# Mutating a minibinder against a Variovorax NTF2 family protein

The binder covered a stretch of β-strands and neighboring loops on its target, a nuclear transport factor 2 (NTF2) family protein from Variovorax. On this surface, aromatic rings and leucines lay among polar and charged side chains.

Target sequence: MGTTKPQTTNLSPAQALTPQAQGKRIHWSGGINAIEAQEGARQCFTLLHATFDAQGVLQWPRDEQQFIACGAGDYDRDLVALYTLVSFDGRVVGQRMFLGKPVPVIEIEALYRHSDCVQGDEKIPACYSGLLQPRKP

Starting binder, 67 residues: RHRRVLSRRKREVLDHFVGTRSLIGLEEGRRTGATADEVARSLAREYPDDLTLEEAAAMLARLAARR

Folding the sequences together gives this model.
């Protein structure tokens, strides 16, 4: 093994629209605002970019950036649905147009689900936090 | 239409997305001549289970007032 293992880059979704960003690994979080109908074993999500500060508090950057994450997936729909908060490890693979603006596309390498449970929601069954794997094909 | 019940976390995500989509709609409407009412109706059509026309109109009114 003669190569250094790639590390994630500190790119925003807007910065990932350059040719130099192609193939770079990223760690982005967001809320799902659209789910494309699956064709074959591939699924794509569109997300509004969000971050977590050093204390783990959810932040919504004012730049209102979005990104698309695609991968081989048949995720449990009770866990991965509209407005679910997720984090991705992934790799920049391209871009698509959304509402007249380019939006970066990543290939999903890992998907982490954040709990729906906040103060006042403790009894909602969908409190799971953790890594998810696509279900069998 | 019966509205979907959302957790507080999911409502937060929806509200931020609707806010972002509303700003885009107002900016484009200024260039195309679309009214705030037309933008609100478009938003409510996009999210019929989660966003009423009254909620979309209220969001647009708040964003317009921030100038």
């Amino acid at each position: 093994m003669g190569t250094t293992k790639p590390q994630t880059t500190n790119l925003s979704p807007a910065q990932a629209l350059t040719p130099q960003a192609q193939g770079k690994r990223i760690h982005w979080s967001g809320g799902i605002n659209a789910i494309e109908a699956q064709e074959g074993a591939r699924q794509c999500f569109t997300l509004l970019h969000a971050t977590f500060d050093a204390q783990g508090v959810l932040q919504w950057p004012r730049d209102e950036q979005q990104f698309i994450a695609c991968g081989a997936g048949d995720y449990d729909r009770d866990l991965v649905a509209l407005y679910t908060l997720v984090s991705f490890d992934g790799r920049v693979v391209g871009q698509r147009m959304f509402l007249g603006k380019p939006v970066p596309v990543i290939e999903i390498e890992a998907l982490y689900r954040h709990s729906d449970c906040v103060q006042g929601d403790e009894k909602i069954p969908a409190c799971y936090s953790g890594l998810l794997q696509p279900r069998k094909p | 239409r019966h509205r979907r019940v959302l957790s507080r976390r999911k409502r937060e995500v929806l509200d931020h997305f609707v806010g972002t989509r509303s700003l885009i709609g107002l900016e484009e409407g200024r260039r195309t001549g679309a009214t705030a009412d037309e933008v609100a109706r478009s938003l409510a059509r996009e999210y019929p289970d989660d966003l009423t026309l009254e909620e979309a109109a209220a969001m647009l009114a708040r964003l317009a007032a921030r100038r």

The binder met the target mainly through its first helix. Each variant was made from the best design so far, called the template. All structures and binding changes described here were predicted by computer, not measured at the bench.

## R8M and D50N

Binder R8, in the first helix, rested against target V118 and made a backbone hydrogen bond to D121. Binder D50, in a loop, touched and hydrogen-bonded to target Y83.

Replacing them with methionine and asparagine sharply decreased predicted affinity, and the starting design remained the template. The variant could not be placed reliably on the target, leaving no contacts to show which mutation mattered.

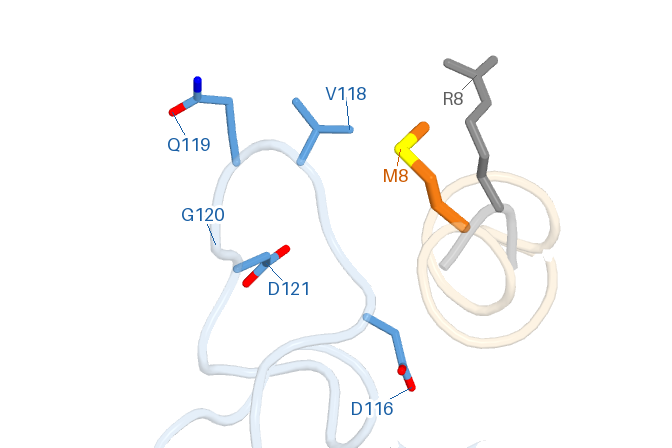
Binder R8M near target V118 and D121, with the old side chain in gray, the new one in orange and target residues in blue. Dashes in these pictures mark polar contacts in a single prediction; the text goes by what most predictions agree on, which may be fewer bonds.

## A56L

Binder A56, in the third helix, had no consistent contact with the target. Enlarging it to leucine was computed to be favorable, and A56L entered the template.

The leucine made no lasting contact either, although binder I24 now leaned on target L99. Better packing within the binder may have adjusted the first helix, but the contacts offered no direct explanation.

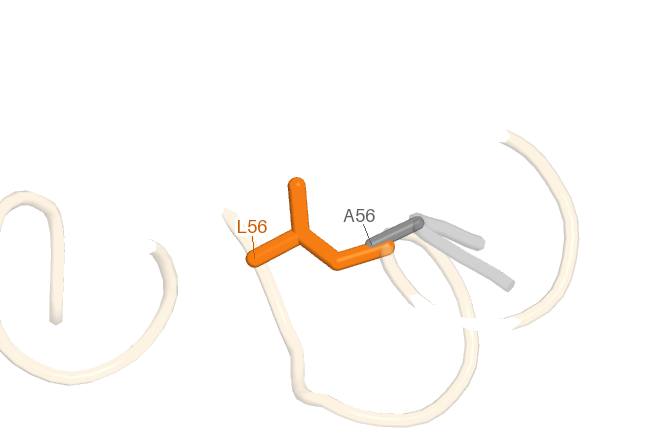
Binder A56L, with no target residue near enough to draw.

## F17W and A34V

This variant changed binder F17, which lay against target N33 from the first helix, to tryptophan, and A34, a loop residue without steady target contact, to valine. Predicted affinity increased, and both mutations were kept.

W17 still met target N33 and also reached Q66, F98 and L99. The larger indole plausibly buried more of this partly hydrophobic patch. V34 remained off the interface, though an indirect contribution could not be excluded.

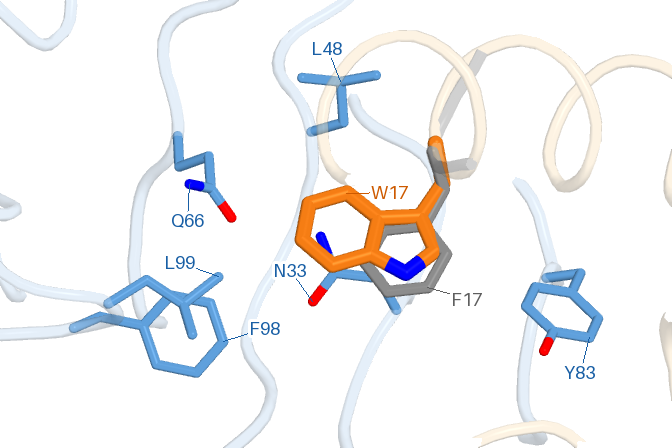
Binder F17W among target N33, Q66, F98 and L99.

## I24A

Farther along the first helix, binder I24 only grazed target Q66 and L99. Trimming it to alanine was computed to be unfavorable, so the template retained isoleucine.

A24 had no persistent contact with the target. Even light hydrophobic coverage at this edge may have been useful, or the isoleucine may have supported the binder's own fold.

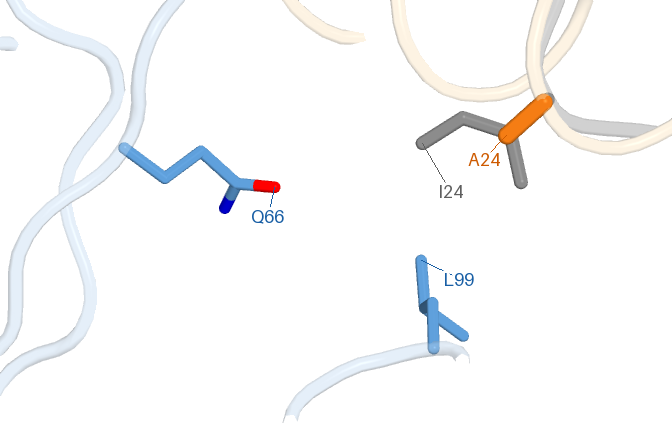
Binder I24A beside target Q66 and L99.

## S22Y and L51Y

Tyrosines replaced binder S22 in the first helix and L51 in a loop, neither of which regularly touched the target. The pair increased predicted affinity and was carried forward.

Neither tyrosine engaged the target. Elsewhere, binder L23 settled against target E64, while binder R21 left target L99 and binder D50 lost its hold on target Y83. The benefit was probably indirect, and the D50 contact appeared dispensable in this setting.

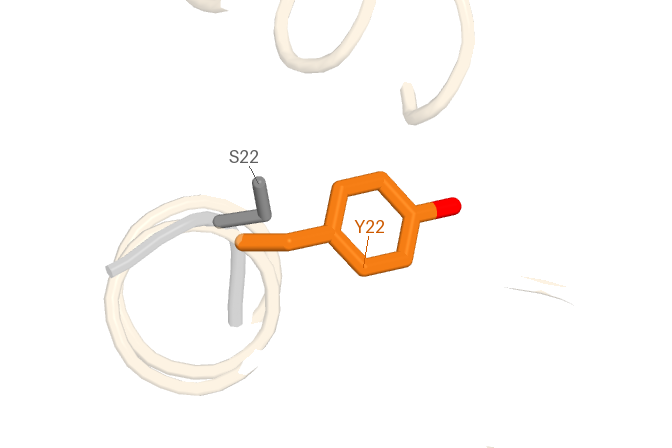
Binder S22Y, with no target residue within drawing distance.

## V13I and T20S

In the first helix, binder V13 sat among target G31, W60 and Y83, while binder T20 touched and hydrogen-bonded to target E64. Lengthening the first to isoleucine and shortening the second to serine was computed to be favorable, giving a new template.

I13 preserved the valine's contacts and added target L85. S20 lay against target L48, with a backbone hydrogen bond to E64 and a hydrogen bond to Q66. Binder S7 also gained a hydrogen bond to target D116, and binder W17 and R21 reached target T46 and F98, respectively. Fuller hydrophobic packing, a better polar fit or both could have been responsible.

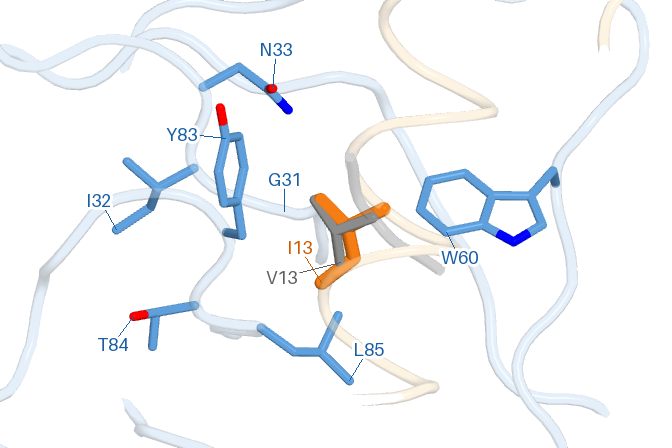
Binder V13I surrounded by target G31, W60, Y83 and L85.

## S20E and R67N

Binder S20, nestled by target L48, E64 and Q66, became glutamate. The binder's terminal R67, which formed a salt bridge with target E64, became asparagine. Predicted affinity decreased, and neither mutation was kept.

E20 still touched target L48 but lost the serine's hydrogen bonds and brought negative charge close to E64. N67 merely brushed target R62. Either the added repulsion or the missing salt bridge could have accounted for the decrease.

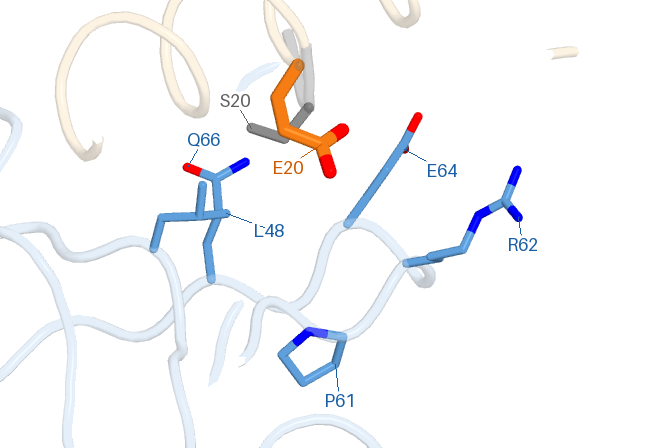
Binder S20E near target L48, E64 and Q66.

## L14H and S20T

Histidine replaced binder L14, a first-helix neighbor of target Y83, while binder S20, hydrogen-bonded to target E64 and Q66, reverted to threonine. The combination was computed to be strongly unfavorable and was set aside.

H14 still met target Y83. T20 touched target L48 and hydrogen-bonded to E64, but the bond to Q66 disappeared, as did the contacts that binder S7, W17 and R21 had gained with V13I and T20S. A polar imidazole may have covered the tyrosine less well than leucine, but its effect could not be separated from the reversion.

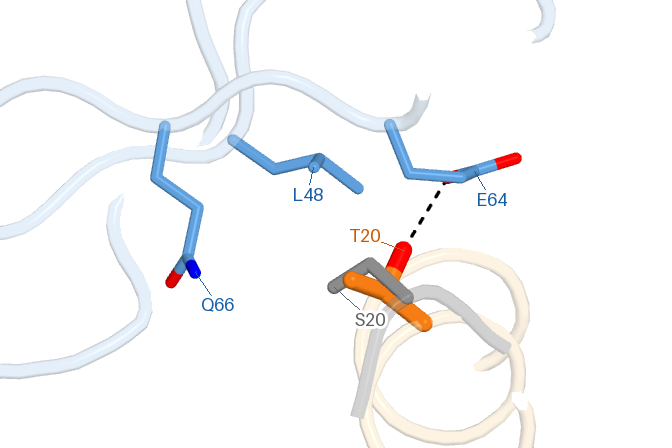
Binder S20T alongside target L48, E64 and Q66.

## I13Y

Binder I13 occupied the space between target G31, W60, Y83 and L85. With tyrosine there, predicted affinity decreased steeply, and isoleucine stayed in the template.

No dependable bound arrangement emerged. Since valine and isoleucine had both fitted, the rigid, hydroxyl-bearing ring was probably too large for this recess.

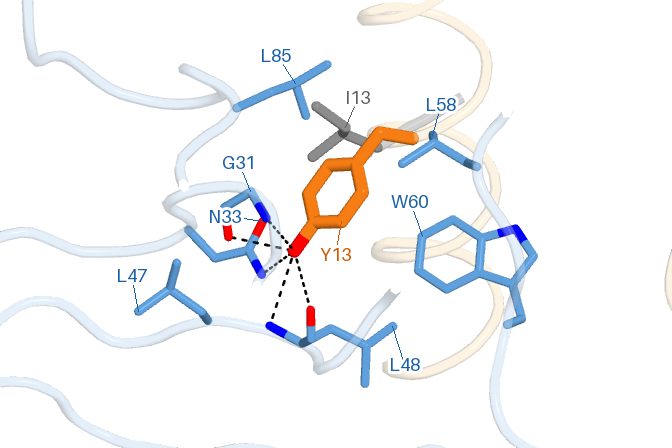
Binder I13Y with target G31, L48, W60 and L85.

## R9M and E12H

Early in the first helix, binder R9 lay along target L85 and D116 and hydrogen-bonded to the backbone of S115. Binder E12 touched and hydrogen-bonded to target W60. Mutating them to methionine and histidine was computed to be highly unfavorable, leaving the template unchanged.

The resulting complex was too uncertain to interpret. Methionine's side chain cannot donate a hydrogen bond, and histidine may have substituted poorly for a carboxylate, so either mutation could have removed a polar anchor.

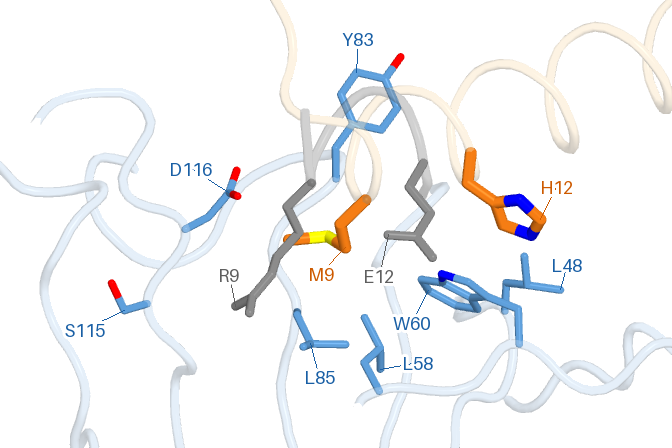
Binder R9M and E12H near target W60, L85, S115 and D116.

## H16K

Binder H16 rested on target W60 from the middle of the first helix. Lysine at this position greatly decreased predicted affinity and was not adopted.

K16 still touched the tryptophan, but binder L23 and I24 lost contact with target E64 and F98, respectively. A flexible, charged chain may have been a poor replacement for a compact ring, with effects extending along the helix.

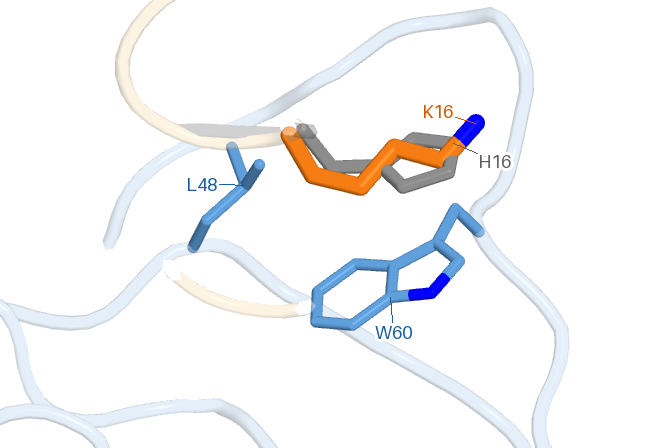
Binder H16K next to target L48 and W60.

## H16F and R67I

Here binder H16, against target W60, became phenylalanine, and binder R67, paired with target E64, became isoleucine. A large decrease in predicted affinity followed, and the template stood.

F16 remained on the tryptophan, whereas I67 lost the salt bridge and only skimmed target R62. Binder I24 shifted from target F98 to L99. Histidine's size or polarity may have mattered beyond its aromatic character, although the lost salt bridge was another possible cause.

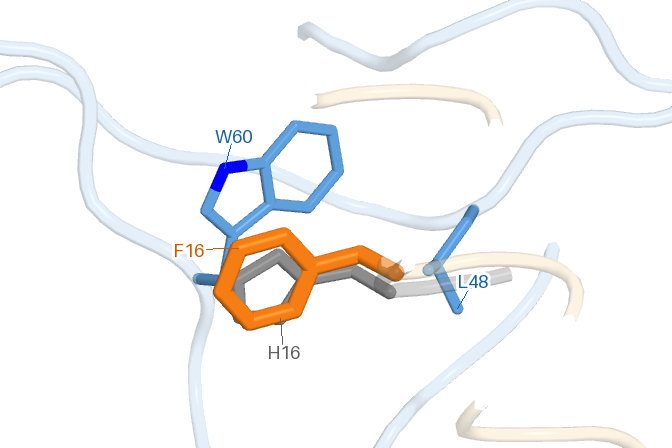
Binder H16F facing target L48 and W60.

## L23H

Binder L23, in the first helix, leaned against target E64. Its mutation to histidine was computed to be roughly neutral, and the template kept leucine.

H23 maintained the contact and added a hydrogen bond to that glutamate, while binder I24 moved from target F98 to L99. The new bond may have done little more than replace bonds to water.

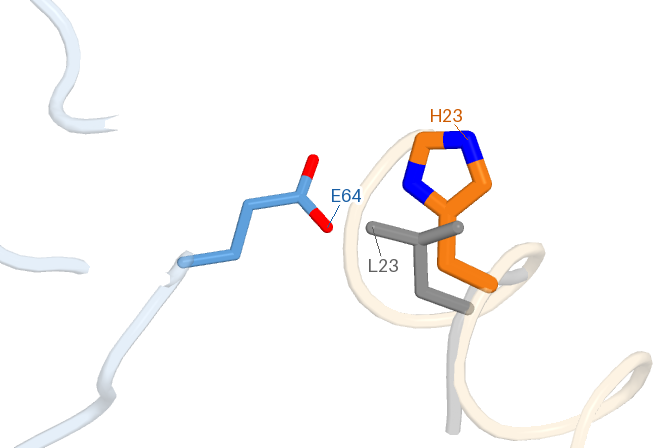
Binder L23H beside target E64.

## R9K

Lysine replaced binder R9, which touched target L85 and D116 and hydrogen-bonded to the S115 backbone. Predicted affinity was essentially unchanged, so arginine stayed.

K9 preserved both the contact with target L85 and the hydrogen bond, but no longer lay against D116. This suggested that either long, positively charged donor could serve here.

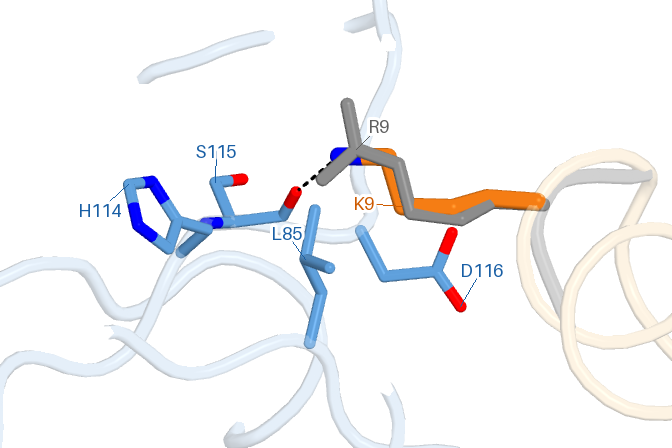
Binder R9K with target L85, S115 and D116.

## K10E and I24V

Binder K10, in the first helix, lay on target Y83 and formed a salt bridge with D116, close to the target's positive R113. Binder I24 by now touched target F98 and K101. Changing them to glutamate and valine was computed to be unfavorable, and both mutations were dropped.

E10 still met target Y83 but now faced D116 with a like charge. V24 touched target L99 instead of its former partners, and binder L23 left target E64. Charge repulsion was a plausible cause, though shortening I24 may also have contributed, as it had with alanine.

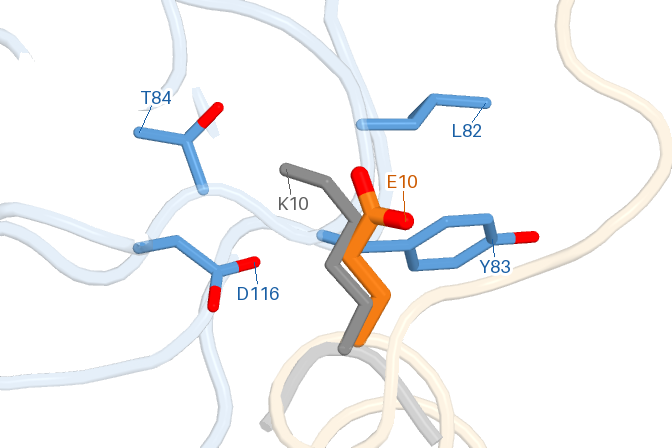
Binder K10E near target Y83, T84 and D116.

## S7F and L14I

Binder S7, in the loop before the first helix, hydrogen-bonded to target D116, and binder L14 rested on target Y83. Substituting phenylalanine and isoleucine markedly decreased predicted affinity, so neither was retained.

F7 touched the aspartate without a hydrogen bond, and I14 stayed against the tyrosine. Binder R21 and I24 both lost target F98. Covering a carboxylate with a nonpolar ring may have been costly, as may introducing a β-branched residue at position 14.

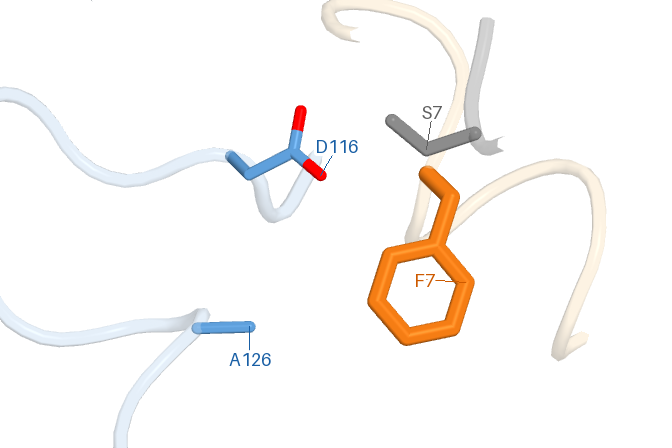
Binder S7F beside target D116 and A126.

## The resulting design

The best design overall was the template established by V13I and T20S, which also carried A56L, F17W, A34V, S22Y and L51Y. Its predicted affinity was far higher than the starting binder's, and its interface was modelled with confidence.

Final sequence: RHRRVLSRRKREILDHWVGSRYLIGLEEGRRTGVTADEVARSLAREYPDDYTLEELAAMLARLAARR

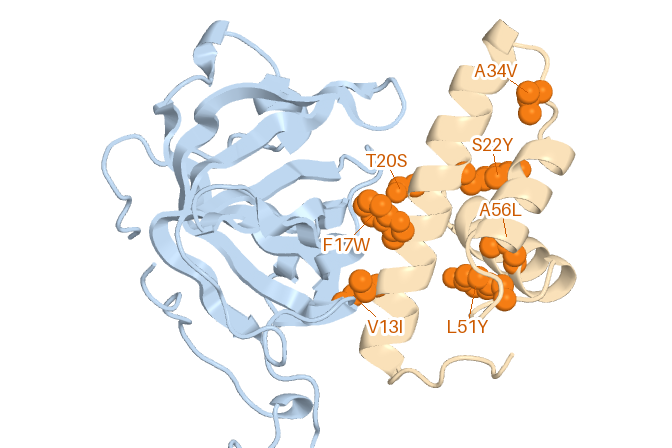
The whole final complex, with the target in pale blue, the binder in pale orange and side chains that differ from the start as orange spheres.

## What this target wants from a binder

The predictions favored a helix with a closely fitted hydrophobic face. Binder position 13 suited isoleucine, tucked among target G31, W60, Y83 and L85. Position 17 suited a broad tryptophan spanning target N33, T46, L47, L48, Q66 and F98. Around these, the preferred design placed L14 on target Y83, H16 on target W60 and I24 by target F98.

The favored polar contacts came from binder S7 and K10 at target D116, arginine or lysine at position 9 by the target S115 backbone, and E12 at target W60. A small serine at binder position 20 met target E64 and Q66, and binder R67 supplied a countercharge to that glutamate.

The clearest things to avoid, each predicted to weaken binding on its own, were tyrosine at binder position 13, lysine at 16 and alanine at 24. Paired mutations also argued, less directly, against placing acidic residues beside target E64 or D116 and against replacing polar anchors with nonpolar side chains.